Client: How does a nanobody grip a site where greasy leucines and exposed backbone sit among charged side chains? My target is a PRC-barrel domain containing protein from an unclassified Jatrophihabitans.

Target: MDAADLTCELIGRDVLDAAGQRLGRVDSLYRDFDTPDLAFAAVAMIRRGWRRLVFVPLAGATLGEASVMLRCGALLARRAPQVRPGCGLPVEREADLYRHYDIAYRPRERGAARLLTVGQGKHRR

Starting nanobody: QVQLVESGGGLVQAGGSLRLSCAASGSNFRILQMGWYRQAPGKQRELVAAIIIGVPPNYADSVKGRFTLSRDNAKNTVYLQMNSLKPEDTAVYYCNVQSRRSYWGQGTQVTVSS

This is the structural model for those sequences.
């Protein structure tokens, strides 16, 4: 429930890397199946003229009044798995995401998703 | 209106310990983050430790392993346990509560003598 309370407050905030470089805005929020904590945000960016969602870890993040400051750097974030807006992260790409950030990954039984959507901005339906 | 009540500062010898506390109270507010910042004379205010509700905590590199942030959700209270204190930890420590707005305590002096 704490994660759900955050959704209204975090969606749309500017996302800054550890050095203060702006990456984009929070589009959607995800938790890991095994914890009530938020694990990742999908950050809306423009990549080669197109909108993309890039997944970034929230561990160690802090809030300003209008921003989310990540612990990771912009170069690492920009190379992370990305999806088109309106798409979630496919289950088969979860391992790549966790590996990208050096987070241990344990697949769920029956191929179920480990990352669960908590909130979504303009694509909420 | 949010009110912050800080306590626990003081004078301590290097190597010693202090525990800061900050209790948040008020109506019609939702806590998103609680934490501690510090400001030494002539320096900018810097993060010491903070926790976004529902996210693992963040610590400044200079305090990792020595300081521990904890919270009591029932009391809307955050604690900072400061161990192995060094003279460079000397500063005014400010409680910060982030809601729709940022709320700051009045500050508590921590002085670490060599």
């Amino acid at each position: 429930m704490d994660a759900a309370d955050l959704t209204c407050e975090l969606i749309g905030r500017d996302v800054l890397d550890a050095a203060g470089q702006r990456l984009g805005r929070v589009d959607s929020l995800y938790r890991d199946f095994d914890t009530p904590d938020l694990a990742f945000a999908a950050v809306a960016m423009i990549r080669r003229g197109w909108r993309r969602l890039v997944f970034v870890p929230l561990a160690g993040a802090t809030l300003g009044e209008a921003s989310v400051m990540l612990r990771c750097g912009a170069l690492l974030a920009r190379r992370a798995p990305q999806v088109r807006p309106g798409c979630g992260l496919p289950v088969e790409r979860e391992a790549d995401l966790y590996r990208h950030y050096d987070i241990a990954y344990r697949p769920r039984e029956r191929g179920a998703a480990r990352l669960l959507t908590v909130g979504q901005g303009k694509h909420r339906r | 209106q949010v009110q912050l009540v800080e306590s626990g500062g003081g004078l301590v010898q290097a190597g010693g310990s202090l525990r800061l506390s900050c209790a948040a109270s008020g109506s019609n507010f939702r806590i998103l983050q609680m934490g501690w910042y510090r400001q030494a004379p002539g320096k900018q205010r810097e993060l010491v430790a903070a926790i976004i509700i529902g996210v693992p905590p963040n610590y400044a590199d200079s305090v990792k392993g020595r300081f521990t942030l904890s919270r009591d959700n029932a009391k809307n209270t955050v604690y900072l346990q400061m161990n192995s204190l060094k003279p460079e930890d000397t500063a005014v420590y400010y409680c910060n509560v982030q809601s729709r707005r940022s709320y700051w305590g009045q500050g508590t002096q921590v002085t670490v003598s060599s």

Consultant: It has to cover the greasy parts while giving buried polar groups a partner. All structures and outcomes here are computed, not measured. With each chain numbered sequentially, the binder's CDR1 and CDR2 loops meet the target's helix at L6 and E9, its loop at L38, and its stretch from G60 to L63.

Client: In the binder's CDR2, I52 touches target L6, A61, T62 and L63, while G54 makes a backbone hydrogen bond with target L38. Would I regret ordering I52V/G54L?

Consultant: Not really; predicted binding is about the same, so the starting design stays. V52 lets go of L6 and A61, while L54 keeps the backbone bond and covers L6 and L38. Loss and gain may cancel.

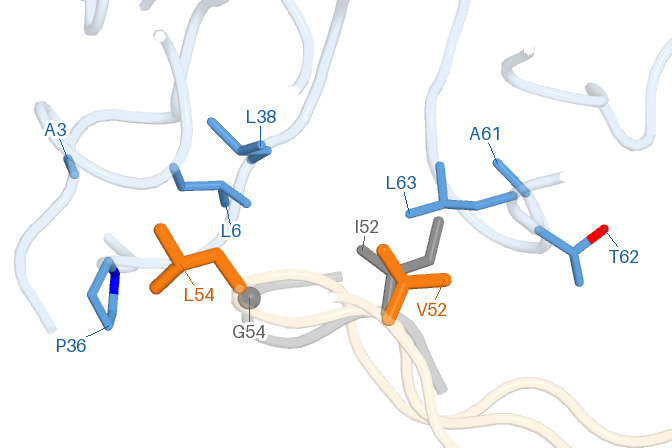
I52V/G54L near target L6, L38 and L63, with old side chains gray, new ones orange and target residues blue. Throughout, dashed lines are the polar contacts of just the one model drawn; the description keeps to bonds found in a majority of the models.

Client: What does G54D/R100H do? G54 has that backbone bond, and R100 in CDR3 only grazes target E9.

Consultant: Predicted binding becomes far weaker, with no reliable bound arrangement. An aspartate near target D37 might be repelled, though either swap could be responsible.

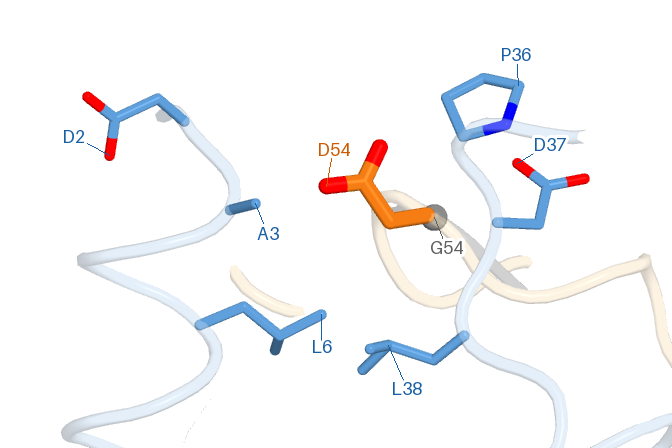
G54D with target L6, D37 and L38.

Client: Would you expect G54R/Q98E to help? G54 offers only backbone, and Q98 in CDR3 rests on target L63.

Consultant: Yes, it should help, and this becomes the best design so far. R54 keeps the L38 bond, lies against target A3, T7 and L38, and hydrogen-bonds to the backbone of P36, although it nears the target's like-charged R31. E98 touches target L63 and G64. Arginine's long stem and polar tip plausibly suit this mixed surface, but the credit is shared.

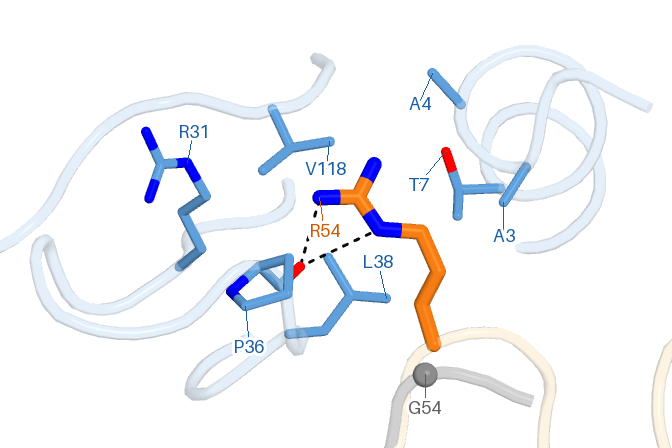
G54R with target A3, T7, R31, P36 and L38.

Client: What is your estimate for R54F/Y59S? R54 has those new contacts, and Y59 in CDR2 just brushes target R71.

Consultant: It weakens binding greatly, by this estimate. F54 keeps the backbone bond but lies on target A3 and L6, giving up T7 and the P36 bond, which a phenyl ring cannot make. S59 remains marginal, so I suspect mainly the loss of arginine.

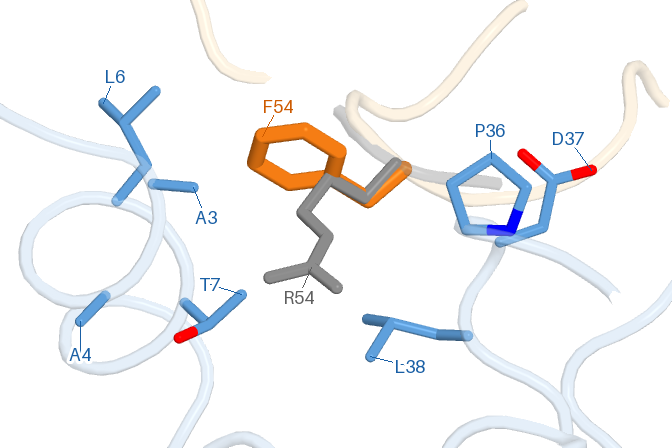
R54F with target A3, L6, T7 and P36.

Client: Can R54G/P56S be regarded as beneficial? R54 reaches target T7, P36 and L38, and P56 in CDR2 leans on target D37.

Consultant: No, it is predicted to be strongly detrimental. G54 retains only the backbone bond, and S56 hardly reaches D37. Both give up contact, and losing proline may loosen the loop.

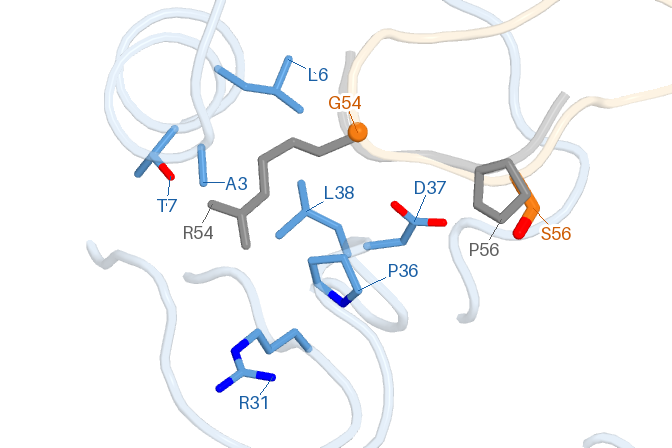
R54G/P56S with target T7, P36, D37 and L38.

Client: Would I regret R54Y/Y59M, replacing that same arginine and the tyrosine that skims target R71?

Consultant: Probably; predicted binding gets worse. Y54 keeps the L38 bond, hydrogen-bonds to the backbone of target M1 and touches D2, A3 and L6, while M59 stays marginal. These contacts apparently cannot replace T7 and P36, and binder R30 also leaves the helix.

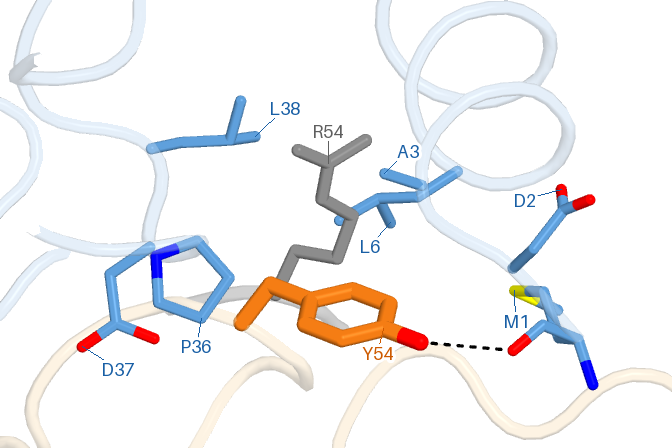
R54Y with target M1, D2, A3 and L6.

Client: What follows from L32Y/I52K? L32 in CDR1 touches target E9 and L63, and I52 covers target A61, T62 and L63.

Consultant: Modelled binding becomes much weaker, and no convincing complex emerges. A larger ring and a charge around L63 could bring crowding and costly loss of water.

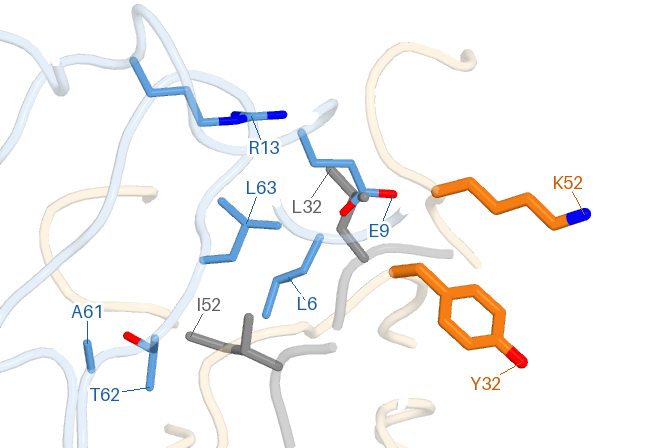
L32Y/I52K with target E9, A61, T62 and L63.

Client: Should R30F/N58S help? R30 in CDR1 touches target L6 and forms a salt bridge with E9. N58 in CDR2 hydrogen-bonds to target R71 and the backbone of G60.

Consultant: Yes, it should, and it is now the best design so far. F30 lies on L6 and E9, and S58 keeps the G60 bond. The salt bridge and R71 bond go, but exposed polar pairs often earn little, and a ring may cover the leucine better. Neither swap is isolated.

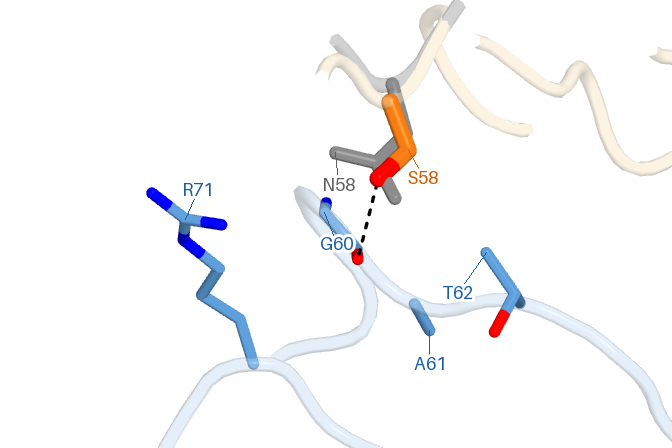
N58S with target G60, T62 and R71.

Client: How do you rate N28S/I52L? N28 in CDR1 has no lasting contact, and I52 sits on target A61, T62 and L63.

Consultant: It strengthens binding, by this estimate, and both swaps join the best design so far. S28 also has no lasting contact and L52 touches the same residues, so the contacts don't explain the gain. Leucine's different branching may fit better.

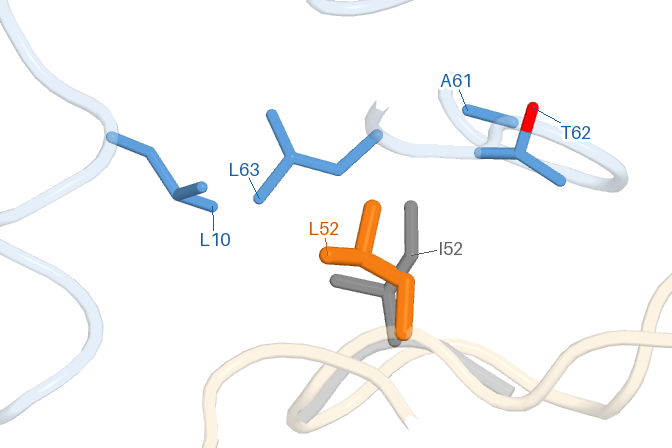
I52L with target A61, T62 and L63.

Client: Is L52I/P56E beneficial? L52 covers target A61 to L63, and P56 rests on target D37.

Consultant: No, the prediction is strongly detrimental, with no dependable docking. Earlier designs accommodate I52, so suspicion falls on E56, which removes a rigid proline and brings negative charge toward D37.

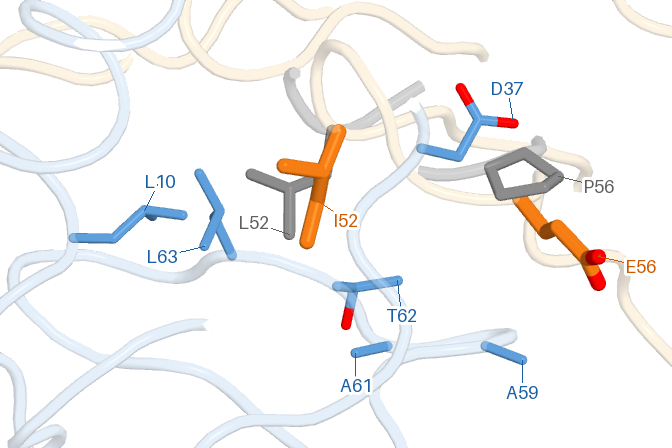
L52I/P56E with target D37, A61, T62 and L63.

Client: Would I regret F30K/Q33T? F30 lies on target L6 and E9. Q33 in CDR1 touches target T62 and L63 and hydrogen-bonds to the L63 backbone.

Consultant: Probably; predicted binding gets far worse, and the binder finds no credible placement. Threonine may be too short for that bond. Earlier designs tolerate a positive charge at 30, though losing the ring could contribute.

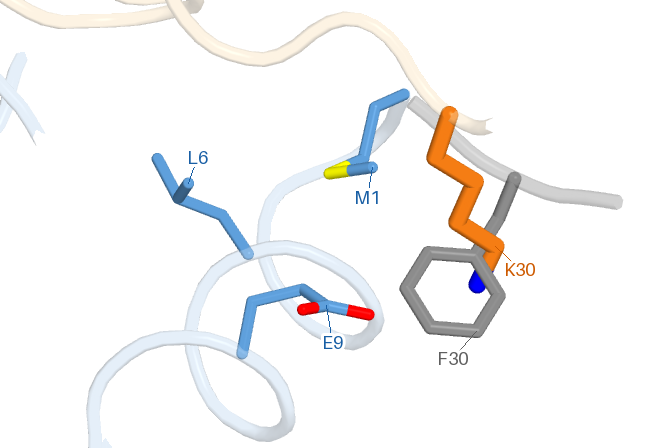
F30K with target M1, L6 and E9.

Client: What consequence does Y59F/E98L have? Y59 scarcely meets target R71, and E98 contacts target L63.

Consultant: Predicted binding becomes far weaker, without a trustworthy complex. The old contacts don't explain this; perhaps position 98 needs a polar tip beside the target's backbone.

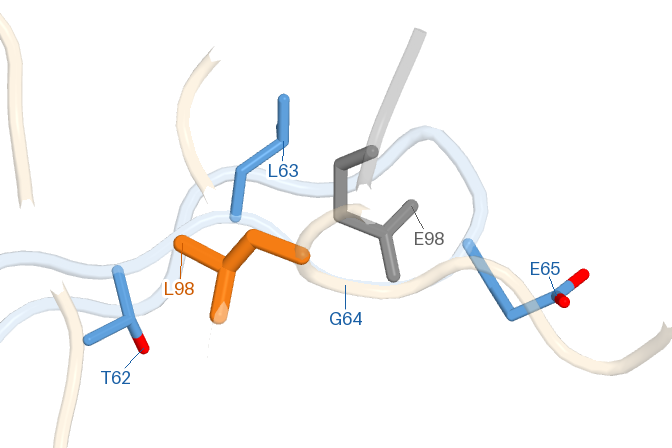
E98L, laid onto the earlier design's pose, with target L63, G64 and E65.

Client: Would you expect L32H/R54H to help? L32 now touches target L6, E9 and L63, and R54 lies on target T7 and L38.

Consultant: No, it should hinder engagement severely. H32 has the same neighbours, but a polar ring probably suits the leucines less. H54 keeps the backbone bond yet shifts to target M1 and A3, and binder F30 leaves L6 and E9.

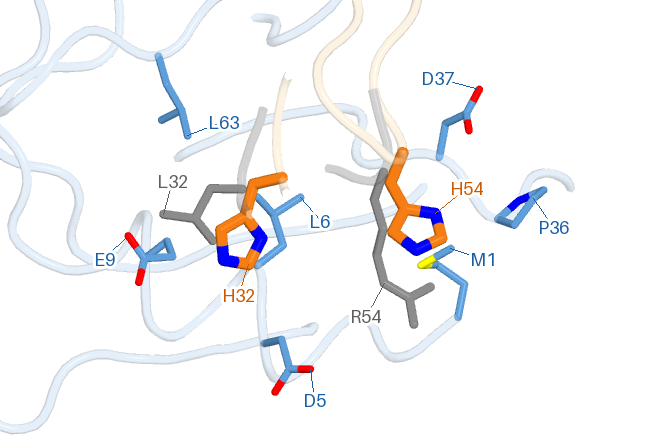
L32H/R54H with target M1, L6, E9 and L63.

Client: Your estimate for L52K/E98D, where both old residues touch target L63 and L52 also covers A61 and T62?

Consultant: It weakens binding sharply, by this estimate, leaving no believable bound arrangement. As with I52K, burying lysine here is a likely cost, and aspartate's shorter reach may add to it.

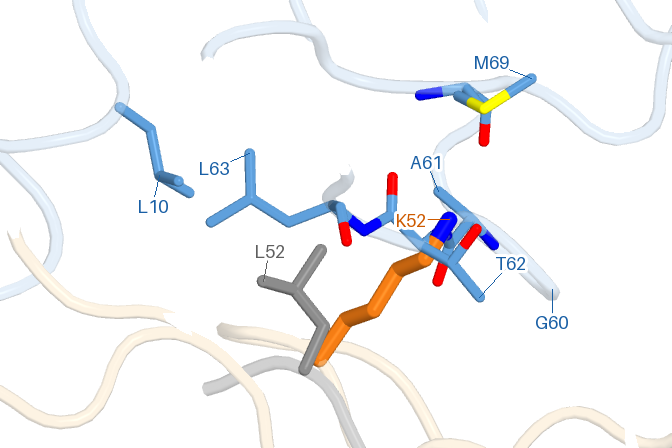
L52K, laid onto the earlier design's pose, with target A61, T62 and L63.

Client: Can I53R/R54V be called beneficial? I53 in CDR2 contacts target L6, and R54 spans target T7 and L38.

Consultant: No, it is predicted to be very detrimental. R53 hardly meets L6. V54 touches L6 and L38 and keeps the backbone bond, but misses T7, while binder L52 loses target A61 and T62. Moving the arginine along seems to unseat the loop.

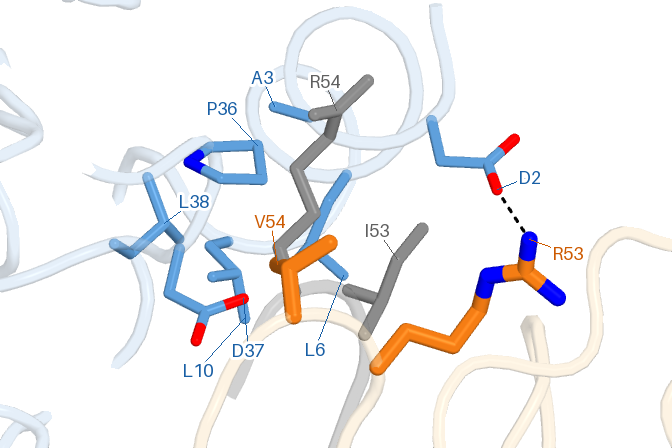
I53R/R54V with target L6, P36 and L38.

Client: Is L32P/S58T one I'd regret? L32 bridges target L6, E9 and L63, and S58 bonds to the backbone of target G60.

Consultant: Probably; modelled binding gets worse. T58 keeps its bond and adds target T62, but P32 loses L6, as does binder I53, and L52 slips off A61 and T62. Thinner hydrophobic cover is a plausible cause.

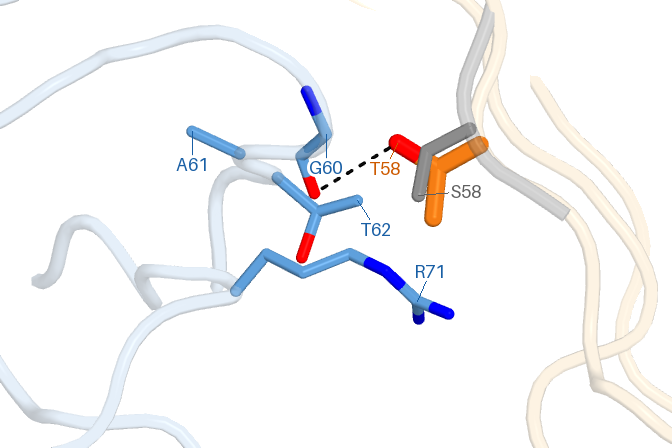
S58T with target G60, T62 and R71.

Client: What does R54K/S99W do? R54 lies on target T7 and L38, and S99 in CDR3 only brushes target R13.

Consultant: Predicted binding becomes far weaker. K54 keeps arginine's contacts and W99 gains a backbone hydrogen bond to R13, while binder F30 loses target E9 and L52 loses T62. The contacts hardly explain so large a drop; tryptophan's bulk or the loss of arginine's broad tip might.

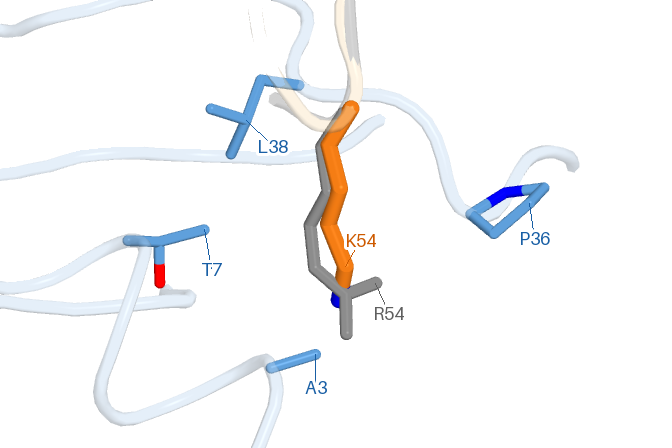
R54K with target T7, P36 and L38.

Client: Which design comes out best overall?

Consultant: The one carrying N28S/R30F/I52L/G54R/N58S/Q98E, predicted to bind far better than the start, with a confidently modelled interface.

Final nanobody: QVQLVESGGGLVQAGGSLRLSCAASGSSFFILQMGWYRQAPGKQRELVAAILIRVPPSYADSVKGRFTLSRDNAKNTVYLQMNSLKPEDTAVYYCNVESRRSYWGQGTQVTVSS

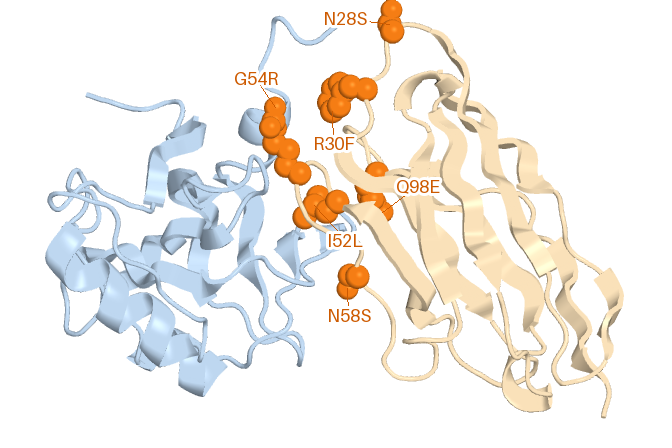
The whole final complex, target pale blue and binder pale orange, with side chains that differ from the start as orange spheres.

Client: So what does this target want from a binder?

Consultant: The predictions favor hydrophobic cover over target L6 and A61 to L63, supplied by binder F30, L32, L52 and I53. Around that, they favor hydrogen bonds to the target's backbone: binder Q33 to L63, a small polar S58 to G60, and position 54 to L38. Arginine is the favored side chain at 54, reaching target T7. Proline at 56 and glutamate at 98 look worth keeping, and framework D61 forms a salt bridge with target R71.

They disfavor lysine at 52, arginine at 53, rings at 32 or 54, acids near target D37, and shortening Q33 or E98. Every swap comes paired with another, so these preferences for single positions remain inferences.